How does a binder cover a patch of leucine, proline and phenylalanine while also satisfying the charged side chains around it? That is the problem posed by this mostly helical site on a UPF0033 domain-containing protein from Betaproteobacteria. The binder is a nanobody, and every structure and outcome here is computed rather than measured.

Target sequence: MNVSDPVSGLPEFQHEVDASGLTCPLPILRAKKALAQMESGQVLRVATTDPKATRDFQAFAKQSGNALLAQHDNNQGTVLHFLRRR

Starting nanobody: QWQLVESGGGLVQAGGSLRLSCTASGFIISRYLTGWYRQTAGNEREWVAFIFPNGHIFYADSVKGRFTISRDNAKNTVYLQMNSLKPEDTAVYYCATWDEDSPNYPDYWGQGTPVTVSS

Structure prediction before any mutation:
Amino acid sequence: MNVSDPVSGLPEFQHEVDASGLTCPLPILRAKKALAQMESGQVLRVATTDPKATRDFQAFAKQSGNALLAQHDNNQGTVLHFLRRR
Amino acid sequence: QWQLVESGGGLVQAGGSLRLSCTASGFIISRYLTGWYRQTAGNEREWVAFIFPNGHIFYADSVKGRFTISRDNAKNTVYLQMNSLKPEDTAVYYCATWDEDSPNYPDYWGQGTPVTVSS
Repeated sequence: MNVSDPVSGLPEFQHEVDASGLTCPLPILRAKKALAQMESGQVLRVATTDPKATRDFQAFAKQSGNALLAQHDNNQGTVLHFLRRR
Repeated sequence: QWQLVESGGGLVQAGGSLRLSCTASGFIISRYLTGWYRQTAGNEREWVAFIFPNGHIFYADSVKGRFTISRDNAKNTVYLQMNSLKPEDTAVYYCATWDEDSPNYPDYWGQGTPVTVSS
């Protein structure tokens, strides 16, 4: 496991998607495709650079039933979204 | 080859309803993510609603409860039923689809259909 991050207290994750450089709906589409391949309870980390993605993932989690555990802004243009598969 | 054509826009009073249609040619619309966007003068396009191939549906908060996206596979068409229209819904409405089978998910857009909601 090469993805430990002791600095942040951010959720551990089992899967990741890099959606950097993409705009709506592509980050959501990629996240949805990844979640469909995961088991219930597993956590997906999605990286985005679209400024609207933070709000888009909040709406997505609410409407899909997947839990949005955290959103971390690295202050360099990337936000990490942590979603637990329902 | 992939084409989308919107129709159904027009002028309507606040509180009224319109149904927009997006008819696809060159591909089977139900196999791909399709969405409705809208654009007001001087602003970026904003998404309104999406329907996924598996039938899952996703709405912008500003239209949830008033707008309904649906699909008729026999007609190769996606609809946007817009009820309880407000003047702030005035925009050009576009449908778009993403080819999920190709790398980088190329996008296809219709020409747009104008909607005006008078107060």

Numbering runs sequentially along each chain, without an antibody scheme. At the start, binder Leu33 in CDR1, Phe50 and Phe52 in CDR2, and Trp98 in CDR3 together cover target Pro25, Leu26 and Leu29. Framework residues Tyr37, Glu44 and Trp47 add polar bonds. Each variant is made from, and compared with, the best design so far, called the parent sequence.

Problem: Which better describes the N54Q+F58L+Y59F variant: a stronger predicted binder than the parent sequence, or a weaker one?

Solution: A weaker one, so it is set aside. In the parent's CDR2, Phe58 rests against target Phe60 and Gln63, the Tyr59 backbone hydrogen-bonds to that glutamine, and Asn54 grazes target Lys32. Losing the ring at 58 may hurt, but the variant cannot be placed reliably and no change is isolated.

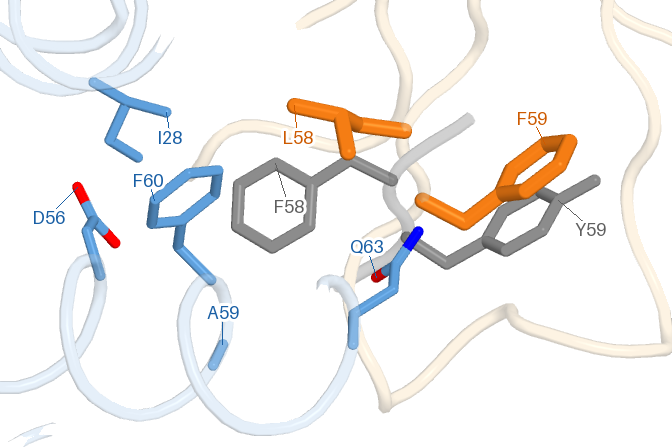
F58L+Y59F near target Phe60 and Gln63, with old side chains gray, new ones orange and target residues blue. Throughout, dashed lines are the polar contacts of just the one model drawn; only those that persist from model to model count as bonds in the text.

Problem: Is F50L+F52V+E100T expected to increase the binder's affinity for the target?

Solution: No; a decrease is expected, and the parent stays. Binder Phe50 covers target Cys24 and Pro25, while binder Phe52 and Glu100 both meet target Leu29. Smaller side chains plausibly leave this surface underfilled, though there is no dependable model of the new complex.

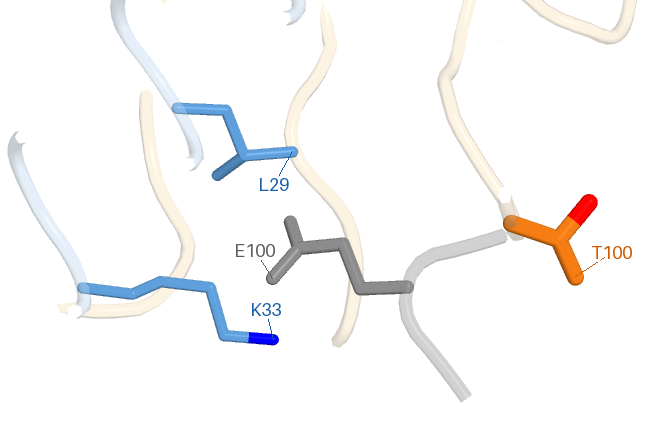
E100T near target Leu29 and Lys33, with the variant superimposed on the parent's pose.

Problem: How does L33T+N54D+H56F alter the modelled interaction between binder and target?

Solution: It is greatly enhanced, and this variant becomes the parent sequence. In CDR2, Asp54 forms a salt bridge with target Lys32, which asparagine only grazed. Binder Phe56 gives up histidine's hydrogen bond to that lysine but still lies against it, and also reaches target Phe60, Gln63 and Ser64. Binder Thr33 loses most of leucine's packing, so charge pairing and broader burial are the likelier causes, though neither is tested alone.

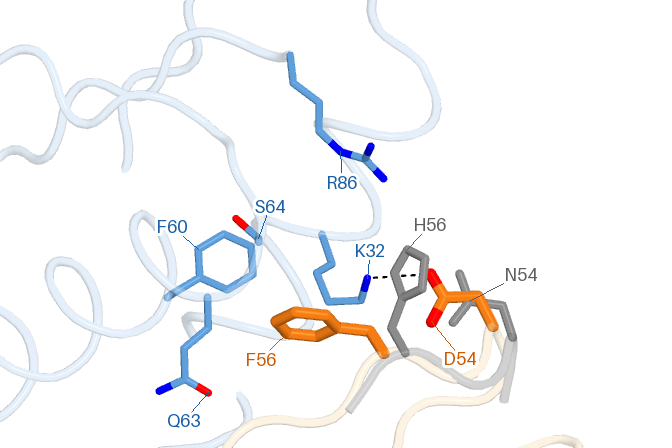
H56F+N54D beside target Lys32, Phe60, Gln63 and Ser64.

Problem: If F50W+Y59N+Y105W were made, would you predict a stronger or weaker binder?

Solution: Much weaker, so it is dropped. Binder Trp50 keeps target Pro25 but loses Cys24, and binder Asn59 lacks the backbone bond to target Gln63. In CDR3, Trp105 leaves target Leu26, Leu29 and Lys33. Binder Tyr37 also loses its hydrogen bond, suggesting that the larger rings disturb how the nanobody sits.

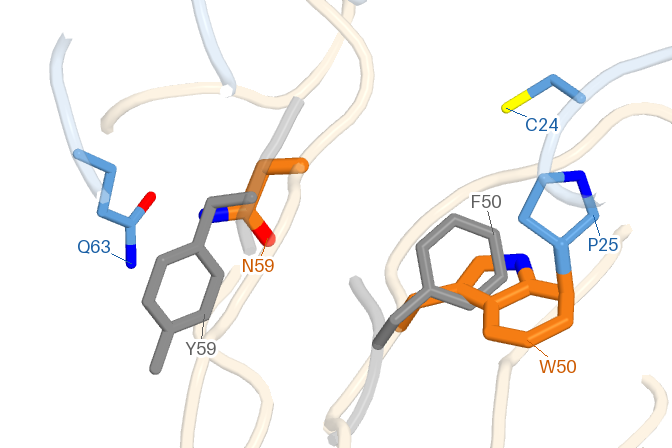
F50W+Y59N with target Cys24, Pro25 and Gln63.

Problem: Is F58W+Y59H+E100R better described as a stronger or a weaker predicted binder than the parent sequence?

Solution: A far weaker one, and it is not kept. Arginine replaces binder Glu100, removing a salt bridge with target Lys33 and bringing like charges together. Binder Trp58 loses target Ile28, and binder His59 loses the bond to target Gln63. Any of these could contribute.

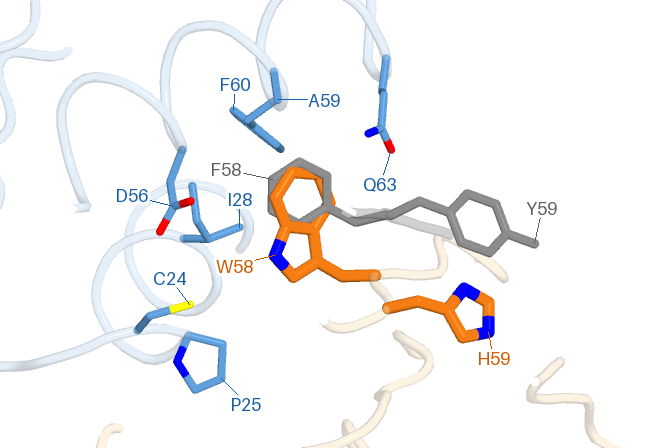
F58W+Y59H among target Ile28, Ala59, Phe60 and Gln63.

Problem: Is I57L expected to raise affinity?

Solution: Yes, an increase is expected, and Leu57 joins the parent sequence. This CDR2 position only brushes target Gln63 with either side chain, so the contacts do not explain the gain.

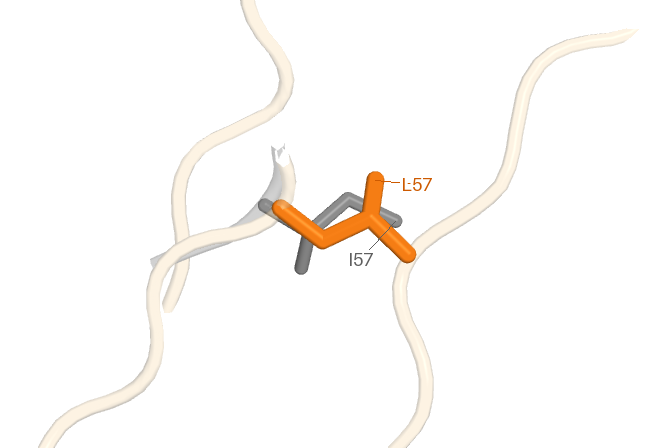
I57L, with no target residue near enough to be drawn.

Problem: What does T33Y+F50W+N104D do to the predicted interaction?

Solution: It is sharply diminished, and the parent stands. Locally little seems amiss: binder Tyr33 meets target Leu29, binder Trp50 retains target Cys24 and Pro25, and binder Asp104 skims target Leu26. However, binder Tyr105 loses its hold on target Leu26, Leu29 and Lys33, perhaps because added bulk in the core displaces CDR3.

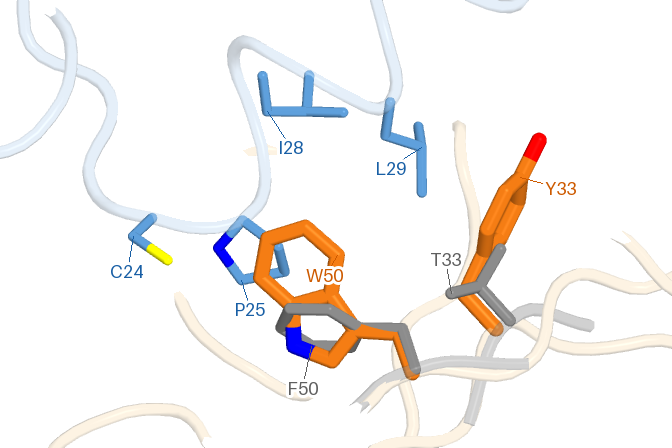
F50W+T33Y against target Cys24, Pro25, Ile28 and Leu29.

Problem: With F58Y made, would you expect a stronger or weaker binder?

Solution: Much weaker, so Phe58 stays. The phenylalanine contacts target Ala59, Phe60 and Gln63, whereas tyrosine keeps only Ala59, and binder Tyr105 loses its contacts too. The only addition is a hydroxyl, which probably finds neither room nor a hydrogen-bond partner where the ring normally sits.

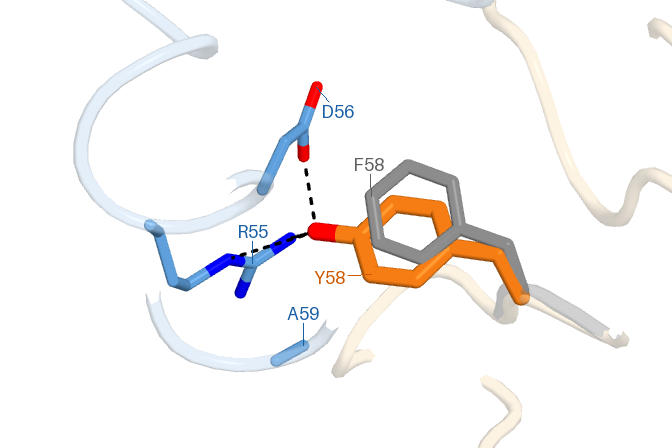
F58Y near target Arg55, Asp56 and Ala59, with the parent superimposed on the variant's pose.

Problem: Which fits F52W+D54G+Y59W: stronger predicted binding than the parent sequence, or weaker?

Solution: Far weaker, and the changes are discarded. Binder Trp52 adds contact with target Ile28, and binder Trp59 leans on target Gln63, but glycine at 54 removes the salt bridge to target Lys32. The extra packing apparently cannot offset that loss, or the tryptophans carry a cost of their own.

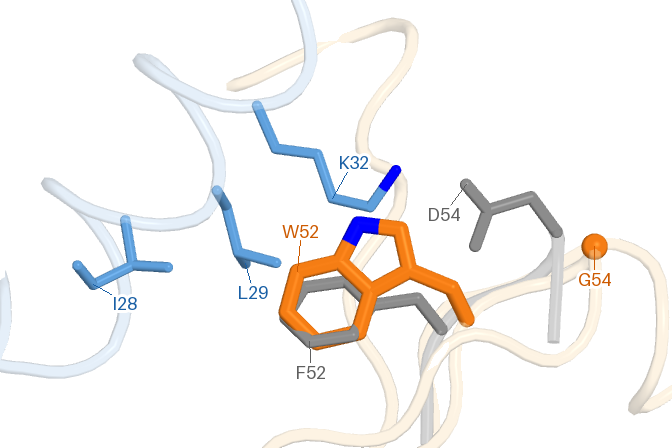
F52W+D54G beside target Ile28, Leu29 and Lys32.

Problem: Should D54Y+F56S+N104W be expected to increase affinity?

Solution: No; a large decrease is expected, and the parent is retained. The variant removes both the carboxylate paired with target Lys32 and the ring spanning target Lys32, Phe60, Gln63 and Ser64, while binder Asn104 has no stable contact to lose. The CDR2 losses are the natural suspects, but the new binding geometry is too uncertain to interpret.

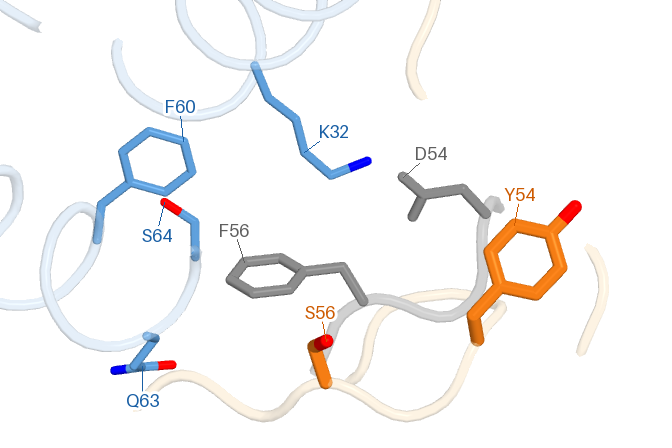
F56S+D54Y with target Lys32, Phe60, Gln63 and Ser64.

Problem: How does F52W+F58M+E100D affect the computed interaction?

Solution: It is greatly diminished, so nothing carries forward. Binder Met58 contacts target Ile28 and Asp56 in place of Ala59, Phe60 and Gln63. Binder Trp52 slips off target Leu29, which binder Asp100 still touches. The salt bridge from binder Glu44 to target Lys52 also disappears, suggesting a wider shift.

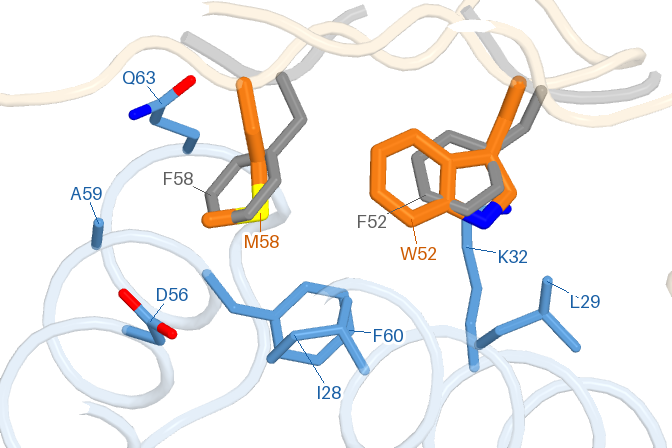
F58M+F52W among target Ile28, Leu29, Lys32, Asp56 and Phe60.

Problem: If F52A+F58M+E100V were made, would you call the predicted binding stronger or weaker?

Solution: Weaker, and the parent remains. Binder Ala52 and Val100 both lose target Leu29, and binder Met58 keeps target Phe60 but not Ala59 or Gln63. Binder Phe50 picks up target Ile28 and Leu29, possibly a partial compensation, but framework Tyr37, Glu44 and Trp47 lose their polar bonds.

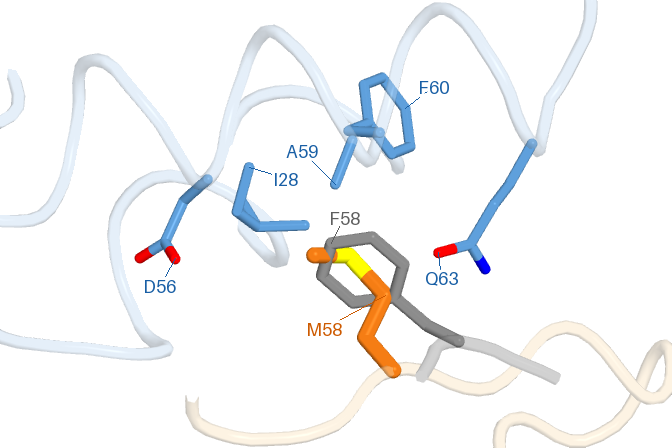
F58M near target Asp56, Ala59, Phe60 and Gln63.

Problem: Which better describes T33L+P53T+D107G: a stronger predicted binder than the parent sequence, or a weaker one?

Solution: A stronger one, and all three changes carry forward. Leucine, the starting residue at 33, covers target Pro25 and Leu29, where threonine hardly reaches. Binder Glu100 and Asp101 gain a backbone hydrogen bond and a salt bridge, respectively, to target Lys33, as binder Tyr105 loses its bond there. Positions 53 and 107 make no lasting contact, so leucine's nonpolar fit is the simplest explanation, although effects on loop shape remain possible.

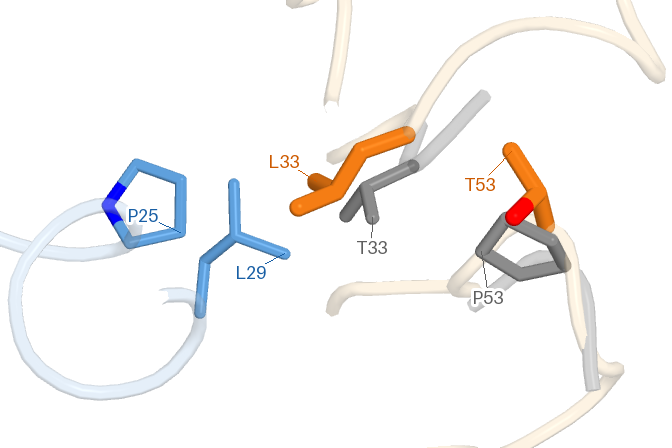
T33L+P53T with target Pro25 and Leu29.

Problem: Is L33F expected to increase the binder's affinity?

Solution: No; a decrease is expected, and Leu33 stays. Both side chains lie against target Pro25 and Leu29, so the contacts alone give no reason. A larger, rigid ring may fit the space less well.

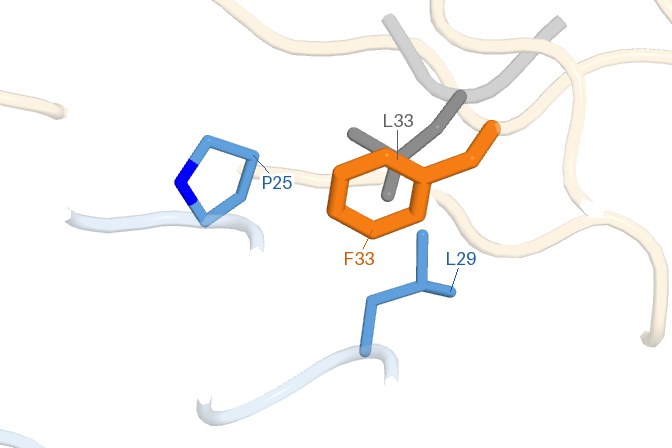
L33F against target Pro25 and Leu29.

Problem: How does L33V+L57I+Y59K alter the modelled interaction?

Solution: It is strongly diminished, and the variant is set aside. The shorter binder Val33 loses target Pro25 and scarcely reaches Leu29, while L57I reverses a favorable change. Binder Lys59 keeps the backbone bond to target Gln63, but framework Lys64 loses contact with it. Several costs probably add up.

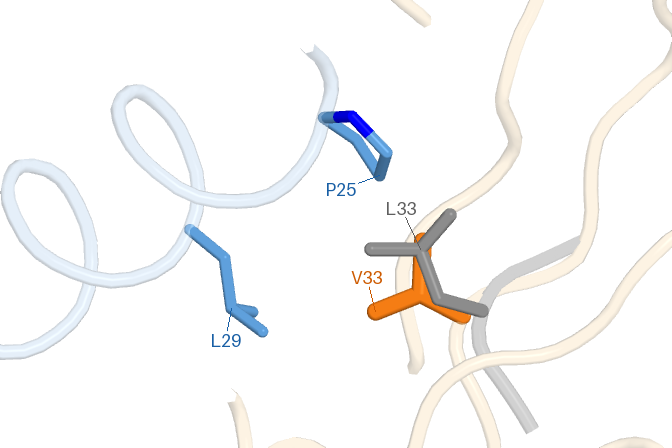
L33V beside target Pro25 and Leu29.

Problem: If N104D were made alone, would you predict a stronger or weaker binder?

Solution: Neither; it is comparable to before, and the parent sequence is kept. In CDR3, Asn104 lightly touches target Leu22 and Arg30, and aspartate forms a salt bridge with that arginine. The cost of stripping water from the charges may cancel their attraction.

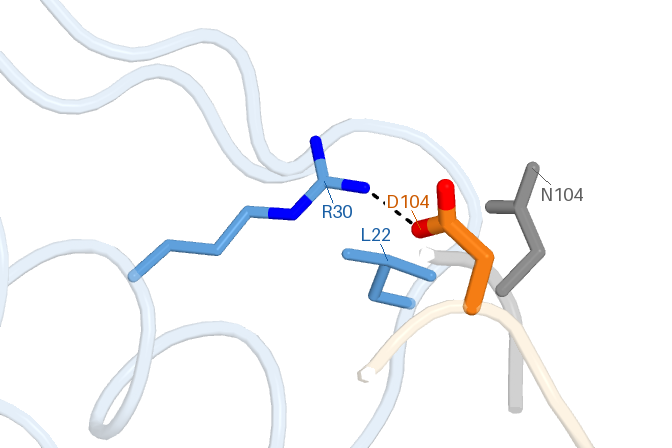
N104D near target Leu22 and Arg30.

The best design overall is: QWQLVESGGGLVQAGGSLRLSCTASGFIISRYLTGWYRQTAGNEREWVAFIFTDGFLFYADSVKGRFTISRDNAKNTVYLQMNSLKPEDTAVYYCATWDEDSPNYPGYWGQGTPVTVSS

It differs from the start by P53T+N54D+H56F+I57L+D107G and is predicted to bind far better, with a confidently modelled interface.

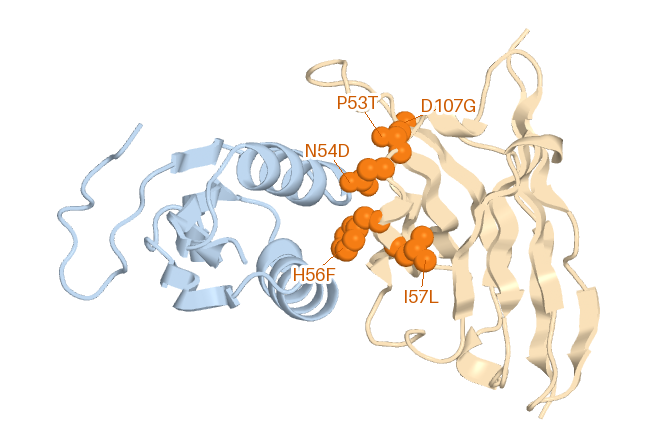
The final complex, with the target pale blue, the binder pale orange and side chains that differ from the start as orange spheres.

What, then, does this target want? The predictions favor a closely fitted nonpolar core, with binder Leu33, Phe50, Phe52, Trp98 and Tyr105 over target Pro25, Leu26 and Leu29, and binder Phe56 and Phe58 against target Phe60 and Gln63. Around it they favor acids facing lysines: binder Glu44, Asp54 and Asp101 pair with target Lys52, Lys32 and Lys33, respectively. Hydrogen bonds from binder Tyr37, Trp47 and the Tyr59 backbone complete the interface, and leucine is preferred to isoleucine at 57.

An extra salt bridge from binder position 104 brings no predicted gain. The clearest things to avoid, each tested alone, are tyrosine at 58 and phenylalanine at 33. Combined changes also argue, less directly, against tryptophan at 50 or 52, smaller replacements for the CDR2 phenylalanines, removing the acid at 54, and a positive charge at 100.